Minibinder variants against gamma-glutamylcyclotransferase

The target is gamma-glutamylcyclotransferase from Methylosinus, possibly a single domain of it.

Target sequence: MPLYFAYGANMDVAAMAVRCPHSRPLGLGRLARYRFAILETGYATVAPDARAQVHGLLYDLAVADVPALDRYEEIGRRLYRKVVQPVLRAPVGSARALVYIGTSTREGPAAPGYVENIVASARALGLPAAYIAFLESHAPNAQQRMSRR

Starting binder: QELSEEQLLKAVKNSARRSMKQLPKKKARKILKKYKKNFRENYGPYLSKEMKEKIEKFFKEAEEEL

This is the structural model for those sequences.
């Protein structure tokens, strides 16, 4: 059974249960030497960054669910690629997991509501507060709300 | 560190309540039934009896609110 590391919309365990009905969450993970970013398309990726790490959720991904996950992550097919990366587990150890990484390196504003939903999932999973604040800084409304005040 | 049963329960409640707020009531009822089925089939075998009962109680209460 492959492991899958979710760092974006699929940290929503109930949505993931519908999307991948034979899979289940295992625990929190960290993808070292990558940084969370928003692509010009408005959706999340991870980009190489020696000084950063990405927090997320590891899933036990049923083989039967791999095609459905690939379809979900490949809306537009040319936007993401599937790789295998070591993911750190708490308190110790690592596991090789599937990660979907954007093919583009151009960053831009998030789609409306997108980051807010990721943040809600991150809070529910108990990700670190500083990391959640970092995720929140990617929401387009955060800067606009500050400007309107 | 691995998700505790309490973290999972919190995540389930949070996700379901977001769907209830974002969707029309009819659609939210269909989605809650699907979430409930998937938790019974895929997560239930890995959960304590107590946690399964808490999750079932949550879904019952959520469906009644709709």
């Amino acid at each position: 059974m492959p492991l899958y590391f979710a760092y974006g919309a699929n940290m929503d365990v109930a949505a993931m249960a519908v999307r991948c009905p034979h899979s289940r969450p295992l625990g929190l993970g960290r993808l070292a030497r990558y940084r969370f970013a928003i692509l010009e398309t408005g959706y999340a990726t991870v980009a190489p960054d020696a000084r950063a790490q990405v927090h997320g959720l590891l899933y036990d991904l049923a083989v039967a669910d791999v095609p459905a996950l690939d379809r979900y992550e490949e809306i537009g097919r040319r936007l993401y690629r599937k790789v295998v990366q070591p993911v750190l587990r708490a308190p110790v150890g690592s596991a090789r997991a599937l990660v979907y990484i954007g093919t583009s390196t151009r960053e831009g504003p998030a789609a409306p509501g997108y980051v807010e939903n990721i943040v809600a999932s991150a809070r529910a999973l108990g990700l670190p507060a500083a990391y959640i604040a970092f995720l929140e800084s990617h929401a387009p409304n955060a800067q606009q709300r500050m400007s309107r005040r | 560190q691995e998700l505790s049963e309490e973290q999972l329960l919190k995540a389930v409640k949070n996700s379901a309540r977001r769907s209830m707020k974002q969707l029309p009531k009819k659609k939210a009822r269909k989605i809650l039934k699907k979430y409930k089925k998937n938790f019974r089939e895929n997560y239930g075998p890995y959960l304590s009896k107590e946690m399964k009962e808490k999750i079932e109680k949550f879904f019952k209460e959520a469906e009644e609110e709709l």

Every structure and binding outcome here is a computed prediction, not a measurement.

Round 1. Mutating the binder's lysine 10 to arginine and lysine 34 to isoleucine is predicted to strengthen binding. Lys10 only grazes target Ala124, whereas Arg10 lies against it and hydrogen-bonds to its backbone. Ile34 sits more loosely on target Val18 than lysine does, so arginine seems the likelier contributor, though neither is tested alone. This variant becomes the incumbent.

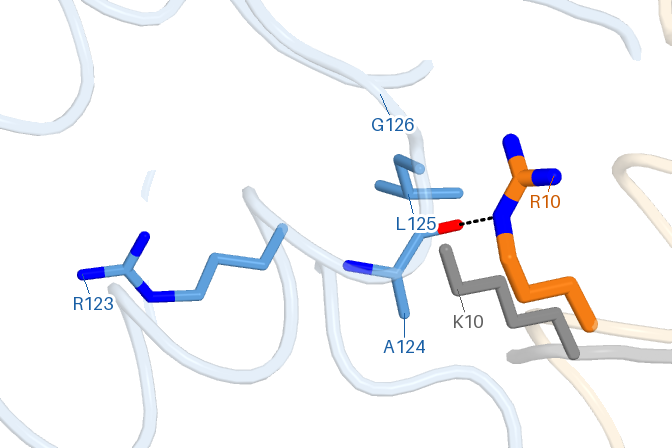
Lysine 10 to arginine beside target Ala124 and Leu125, with the old side chain gray, the new one orange and target residues blue. In every panel, a dashed line is a polar contact in that particular model; a bond that most other predictions lack is treated as absent in the text.

Round 2. With glutamine 7 to leucine, serine 15 to lysine, asparagine 38 to valine and tyrosine 46 to glutamate, the design is far less likely to bind, by the model. It cannot be placed reliably. In the incumbent, Ser15 hydrogen-bonds to target Asp12 and the Val13 backbone, a close fit that a long lysine may spoil.

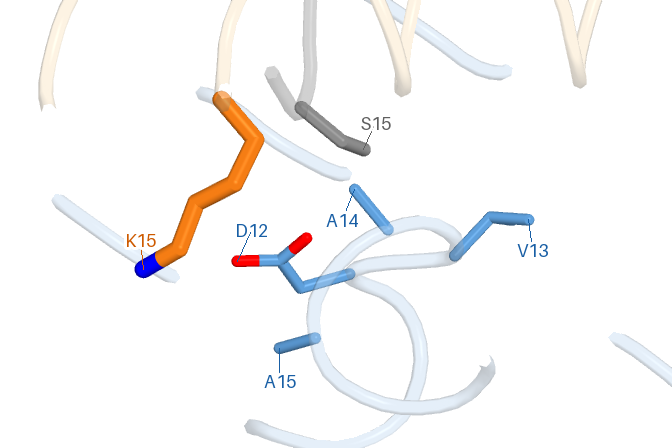
Serine 15 to lysine near target Asp12, Val13 and Ala14.

Round 3. Leucine 8 to tyrosine and alanine 11 to valine are predicted to strengthen binding greatly. Both turn marginal first-helix contacts into close ones: Tyr8 with target Pro25, and Val11 with target Val13, Ala124 and Leu125. The larger side chains probably fill space over these nonpolar residues. Both mutations are carried forward.

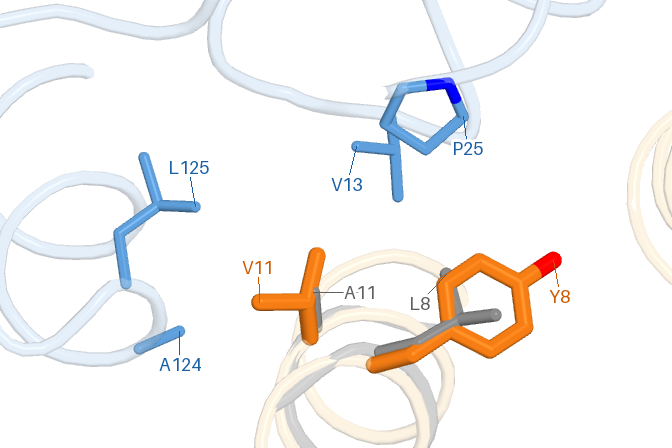
Alanine 11 to valine and leucine 8 to tyrosine, with target Val13, Pro25, Ala124 and Leu125.

Round 4. Glutamate 2 to tyrosine, tyrosine 35 to leucine, asparagine 38 to phenylalanine and isoleucine 55 to phenylalanine sharply weaken predicted binding. Tyr35 covers target Val13, Ala14 and Ala17, but Leu35 reaches only Ala14. Phe38 spreads over more surface yet gives up hydrogen bonds to the target backbone at Pro21 and Ser23. Binder position 55 makes no lasting contact either way. The incumbent stays.

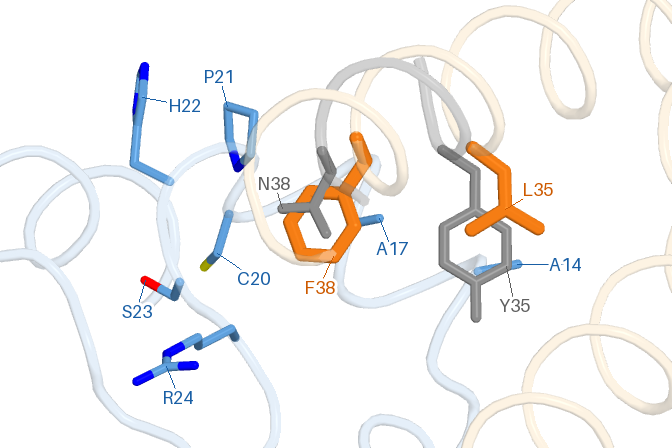
Asparagine 38 to phenylalanine and tyrosine 35 to leucine, with target Ala14, Ala17, Pro21 and Ser23.

Round 5. The model makes binding much less likely after glutamate 2 to isoleucine, leucine 3 to phenylalanine, arginine 10 to tryptophan and asparagine 14 to lysine. No dependable complex emerges. The aromatic replacements may disturb Leu3's fit against target Pro25 and Gly27, or Arg10's bond to target Ala124.

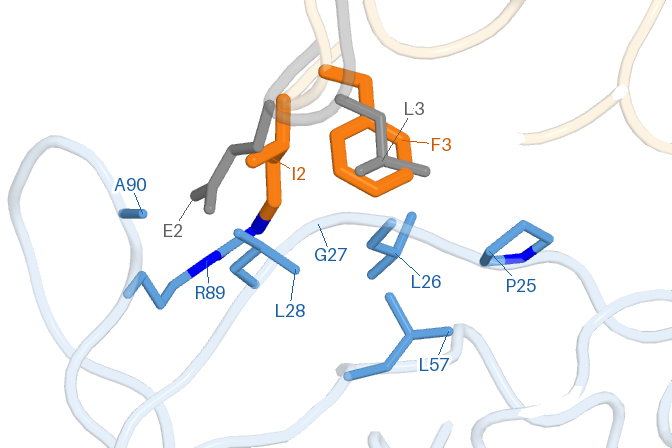
Leucine 3 to phenylalanine and glutamate 2 to isoleucine, near target Pro25 through Leu28.

Round 6. Glutamate 2 to arginine with arginine 10 to glutamine is predicted to weaken binding severely. The new contacts are uncertain. Since Glu2 only skims target Leu26 and Gly27, losing arginine's reach to the target Ala124 backbone is a plausible cause, though a positive charge at binder position 2 could also matter.

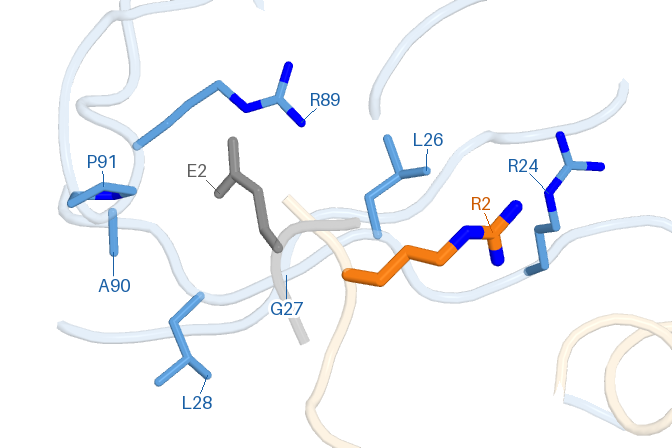
Glutamate 2 to arginine near target Arg24, Leu26 and Arg89.

Round 7. Serine 15 to glutamate and asparagine 38 to leucine leave the design far less likely to bind, by the model. Its placement is unresolved. Glutamate would put a negative charge beside Ser15's partner, target Asp12, and leucine's side chain cannot reproduce Asn38's hydrogen bonds to the target backbone.

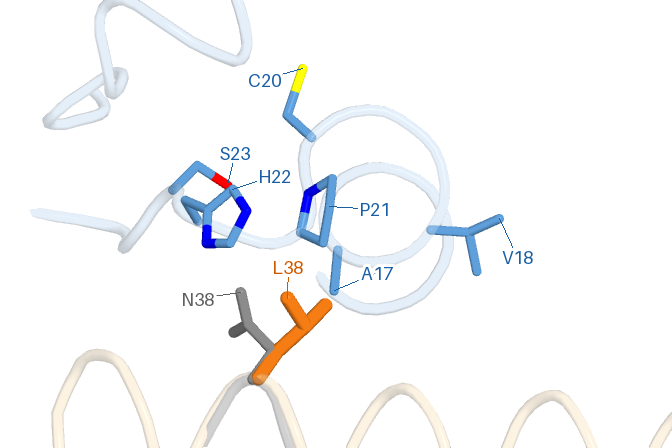
Asparagine 38 to leucine, overlaid on the incumbent's pose, with target Ala17, Pro21 and Ser23.

Round 8. Glutamate 2 to tyrosine, asparagine 42 to valine, tyrosine 43 to leucine and tyrosine 46 to phenylalanine leave predicted binding about unchanged. Leu43 loses tyrosine's hold on target Arg24 and Pro25, while Val42 trades a hydrogen bond to target Pro21 for wider contact along His22, Ser23 and Arg24. Tyr2 settles against target Leu26, and Phe46 stays on target Arg24. Gains and losses may cancel, and the incumbent is retained.

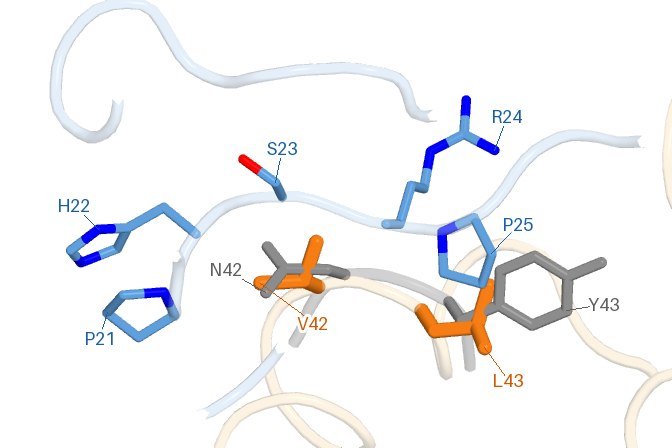
Asparagine 42 to valine and tyrosine 43 to leucine, along target Pro21 through Pro25.

Round 9. A large drop in predicted binding follows glutamine 1 to isoleucine and glutamate 2 to lysine. These loop positions only brush the target before and after, so local contacts explain little. Farther off, binder Ser15 loses its hydrogen bond to the target Val13 backbone.

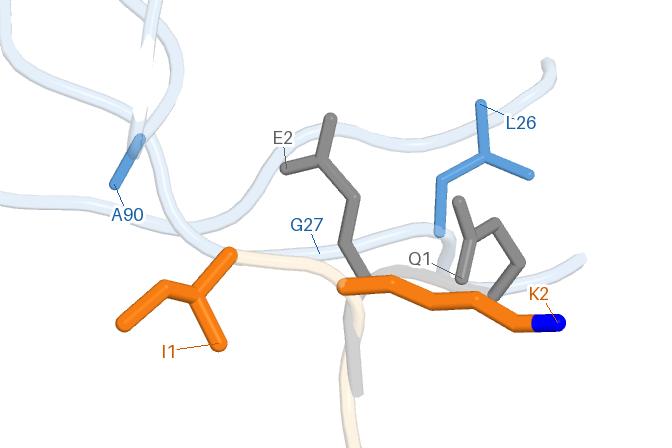
Glutamine 1 to isoleucine and glutamate 2 to lysine near target Leu26, Gly27 and Ala90, with the old binder overlaid on the new pose.

Round 10. Leucine 3 to valine and isoleucine 31 to arginine are predicted to weaken binding greatly. The model settles on no trustworthy arrangement. Valine may be too short to replace Leu3 against target Pro25 and Gly27, and arginine brings a charge where Ile31 meets the target's nonpolar Val18.

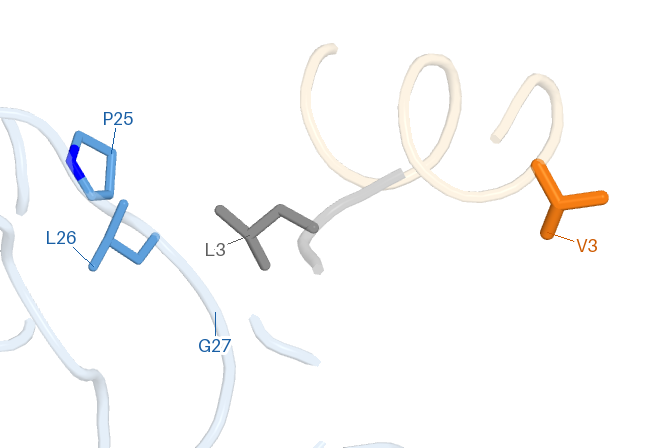
Leucine 3 to valine, overlaid on the incumbent's pose, with target Pro25, Leu26 and Gly27.

Round 11. Combining glutamate 2 to arginine, asparagine 14 to aspartate, isoleucine 34 to leucine and tyrosine 35 to proline makes binding much less likely, by the model. Asp14 and Leu34 preserve contact with target Ala124 and Val18 respectively. Pro35 keeps target Ala14 and Ala17 but loses Val13 and, lacking a backbone amide hydrogen, may destabilize the binder's second helix.

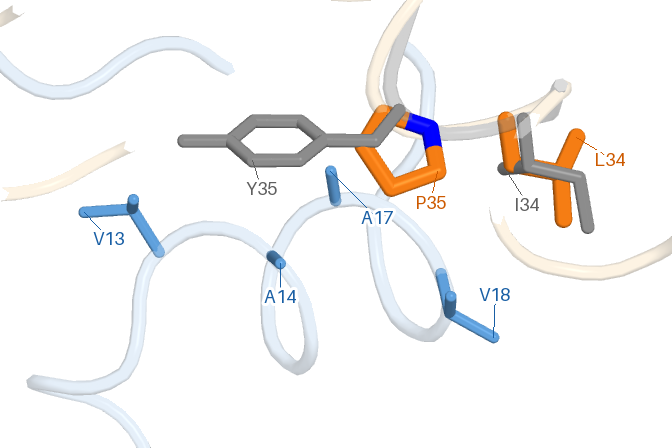
Tyrosine 35 to proline and isoleucine 34 to leucine, with target Val13, Ala14, Ala17 and Val18.

Round 12. Glutamate 2 to tyrosine, glutamine 7 to glutamate, asparagine 14 to tyrosine and asparagine 38 to serine are expected to weaken binding substantially. Without a credible modelled complex, the cause stays open. A bulky tyrosine might not fit where Asn14 rests on target Ala124, and Glu7 would bring charge near target Leu28 and Leu125.

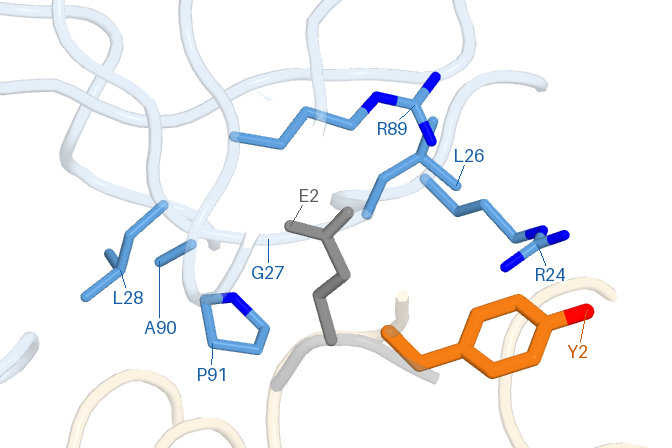
Glutamate 2 to tyrosine near target Leu26, Gly27 and Ala90.

Round 13. Tyrosine 35 to tryptophan, on its own, greatly weakens predicted binding. Although larger, Trp35 touches only target Ala14, giving up Val13 and Ala17. This suggests that the ring's shape against this target helix matters more than its bulk.

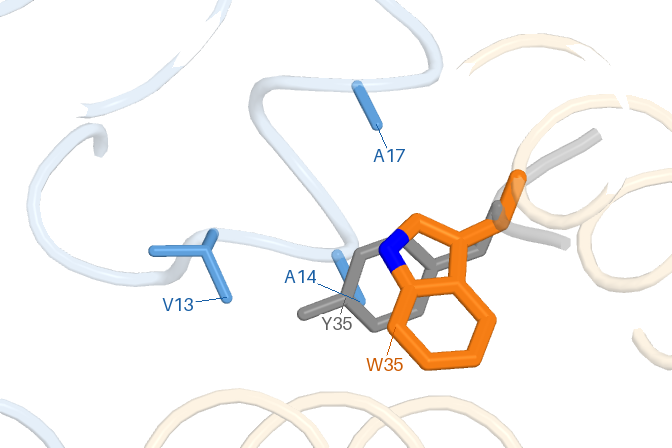
Tyrosine 35 to tryptophan beside target Val13, Ala14 and Ala17.

Round 14. After glutamine 7 to tryptophan, tyrosine 35 to tryptophan, asparagine 38 to tyrosine and asparagine 42 to phenylalanine, the model finds binding far less likely. The binder's position is indeterminate. Trp35 could be enough to explain this, and the mutations also remove two amides that hydrogen-bond to the target Pro21 backbone.

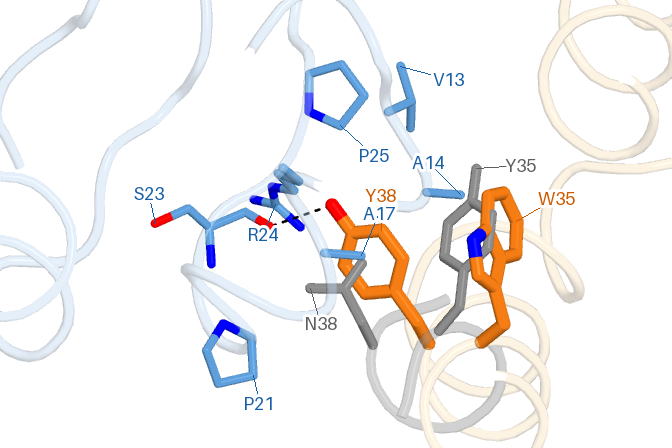
Asparagine 38 to tyrosine and tyrosine 35 to tryptophan, with target Ala14, Ala17 and Pro21.

Round 15. Arginine 18 to lysine and isoleucine 34 to valine are predicted to weaken binding by a wide margin. Val34 still meets target Val18. Lys18 keeps the salt bridge to target Asp12 but loses arginine's hydrogen bonds to target Asn117 and Ser121 and its contact with Ala120. Binder Ser15 and Gln22 also lose hydrogen bonds. Conserving the charge is apparently not enough.

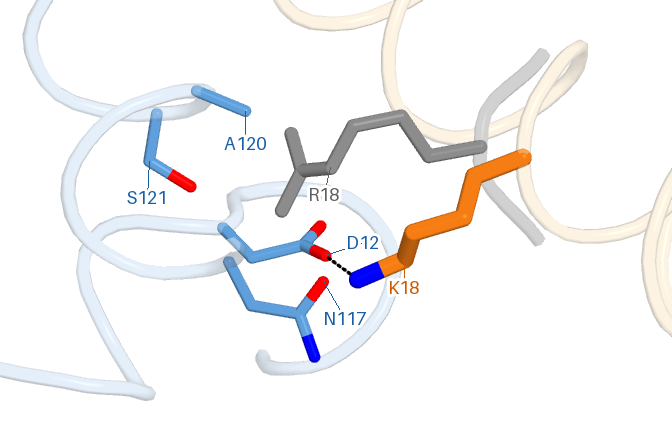
Arginine 18 to lysine among target Asp12, Asn117, Ala120 and Ser121.

Round 16. With phenylalanine 39 to valine, the design is more likely to bind, by the model. Neither side chain touches the target consistently, although distant binder Gln1 gains a backbone hydrogen bond with target Ala90. The local contacts do not explain the gain, which may be indirect. Val39 joins the incumbent.

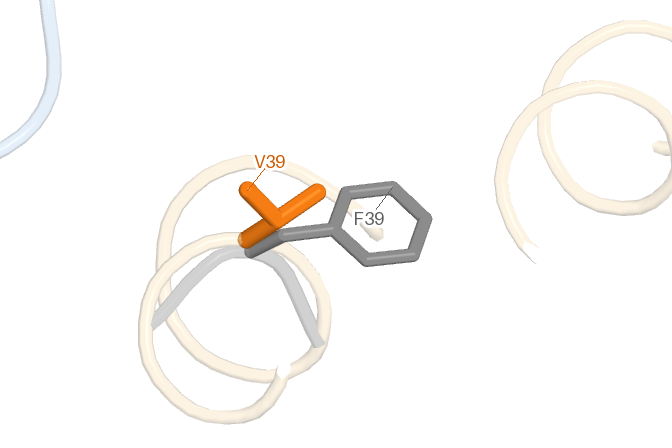
Phenylalanine 39 to valine, with no target residue near enough to draw.

Round 17. Tyrosine 8 to leucine, asparagine 14 to serine, arginine 18 to leucine and asparagine 38 to serine together strengthen predicted binding. The binder shifts on the target. Leu8 loosens on target Pro25, and Ser14 exchanges contact with target Ala124 for a hydrogen bond to the Ala120 backbone. Leu18 gives up the salt bridge to target Asp12 and leans on Asn117. Ser38 drops the bonds to target Pro21 and Ser23 and lies against Ala17 and Val18. The smaller side chains may allow a better overall seating, but none can be credited alone. All four are kept.

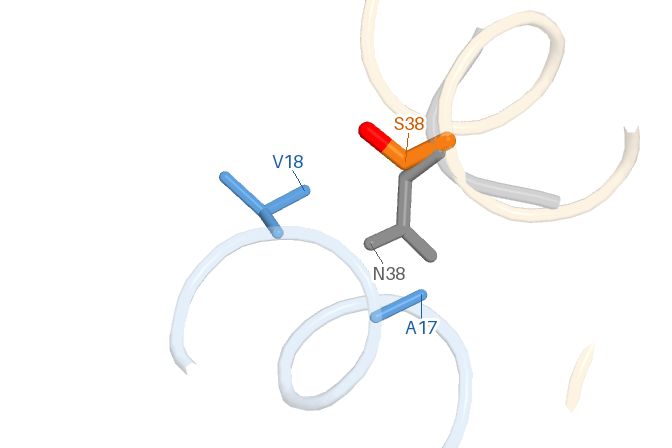
Asparagine 38 to serine beside target Ala17 and Val18, with the old binder overlaid on the new pose.

The round 17 design is the best overall, with a confidently modelled interface and far stronger predicted binding than the start: QELSEEQLLRVVKSSARLSMKQLPKKKARKILKIYKKSVRENYGPYLSKEMKEKIEKFFKEAEEEL

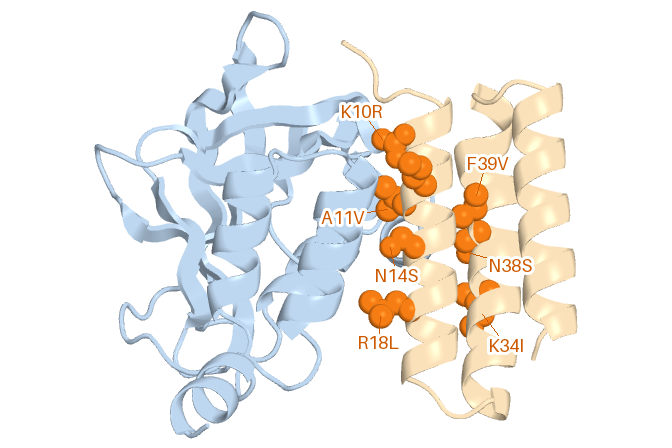
The final complex, with the target pale blue, the binder pale orange and side chains that differ from the start as orange spheres.

The predictions favor two binder helices fitted closely to a largely nonpolar target surface, with hydrogen bonds to its exposed backbone. On the first helix, they favor a compact hydrophobic Val11 among target Val13, Ala124 and Leu125, a long donor such as Arg10 reaching the target Ala124 backbone, and a small polar Ser15 beside target Asp12. In the preceding loop, Leu3 covers target Pro25 and Leu57. These preferences rest on contacts and grouped mutations.

On the second helix, the clearest preferences are tyrosine over tryptophan at 35 and valine over phenylalanine at 39, both ending up against target Ala14. Nonpolar Ile34 meets target Val18. Asn42, Tyr43 and Tyr46 line the target from Pro21 to Pro25 but tolerate a joint nonpolar replacement. The polar contacts of Arg18 and Asn38 are dispensable when Leu18 and Ser38 arrive with Leu8 and Ser14.

The predictions disfavor variants with proline or leucine at binder position 35, long charged residues at 15, hydrophobic replacements at 38 or a positive charge at 2, although each appears only alongside other mutations.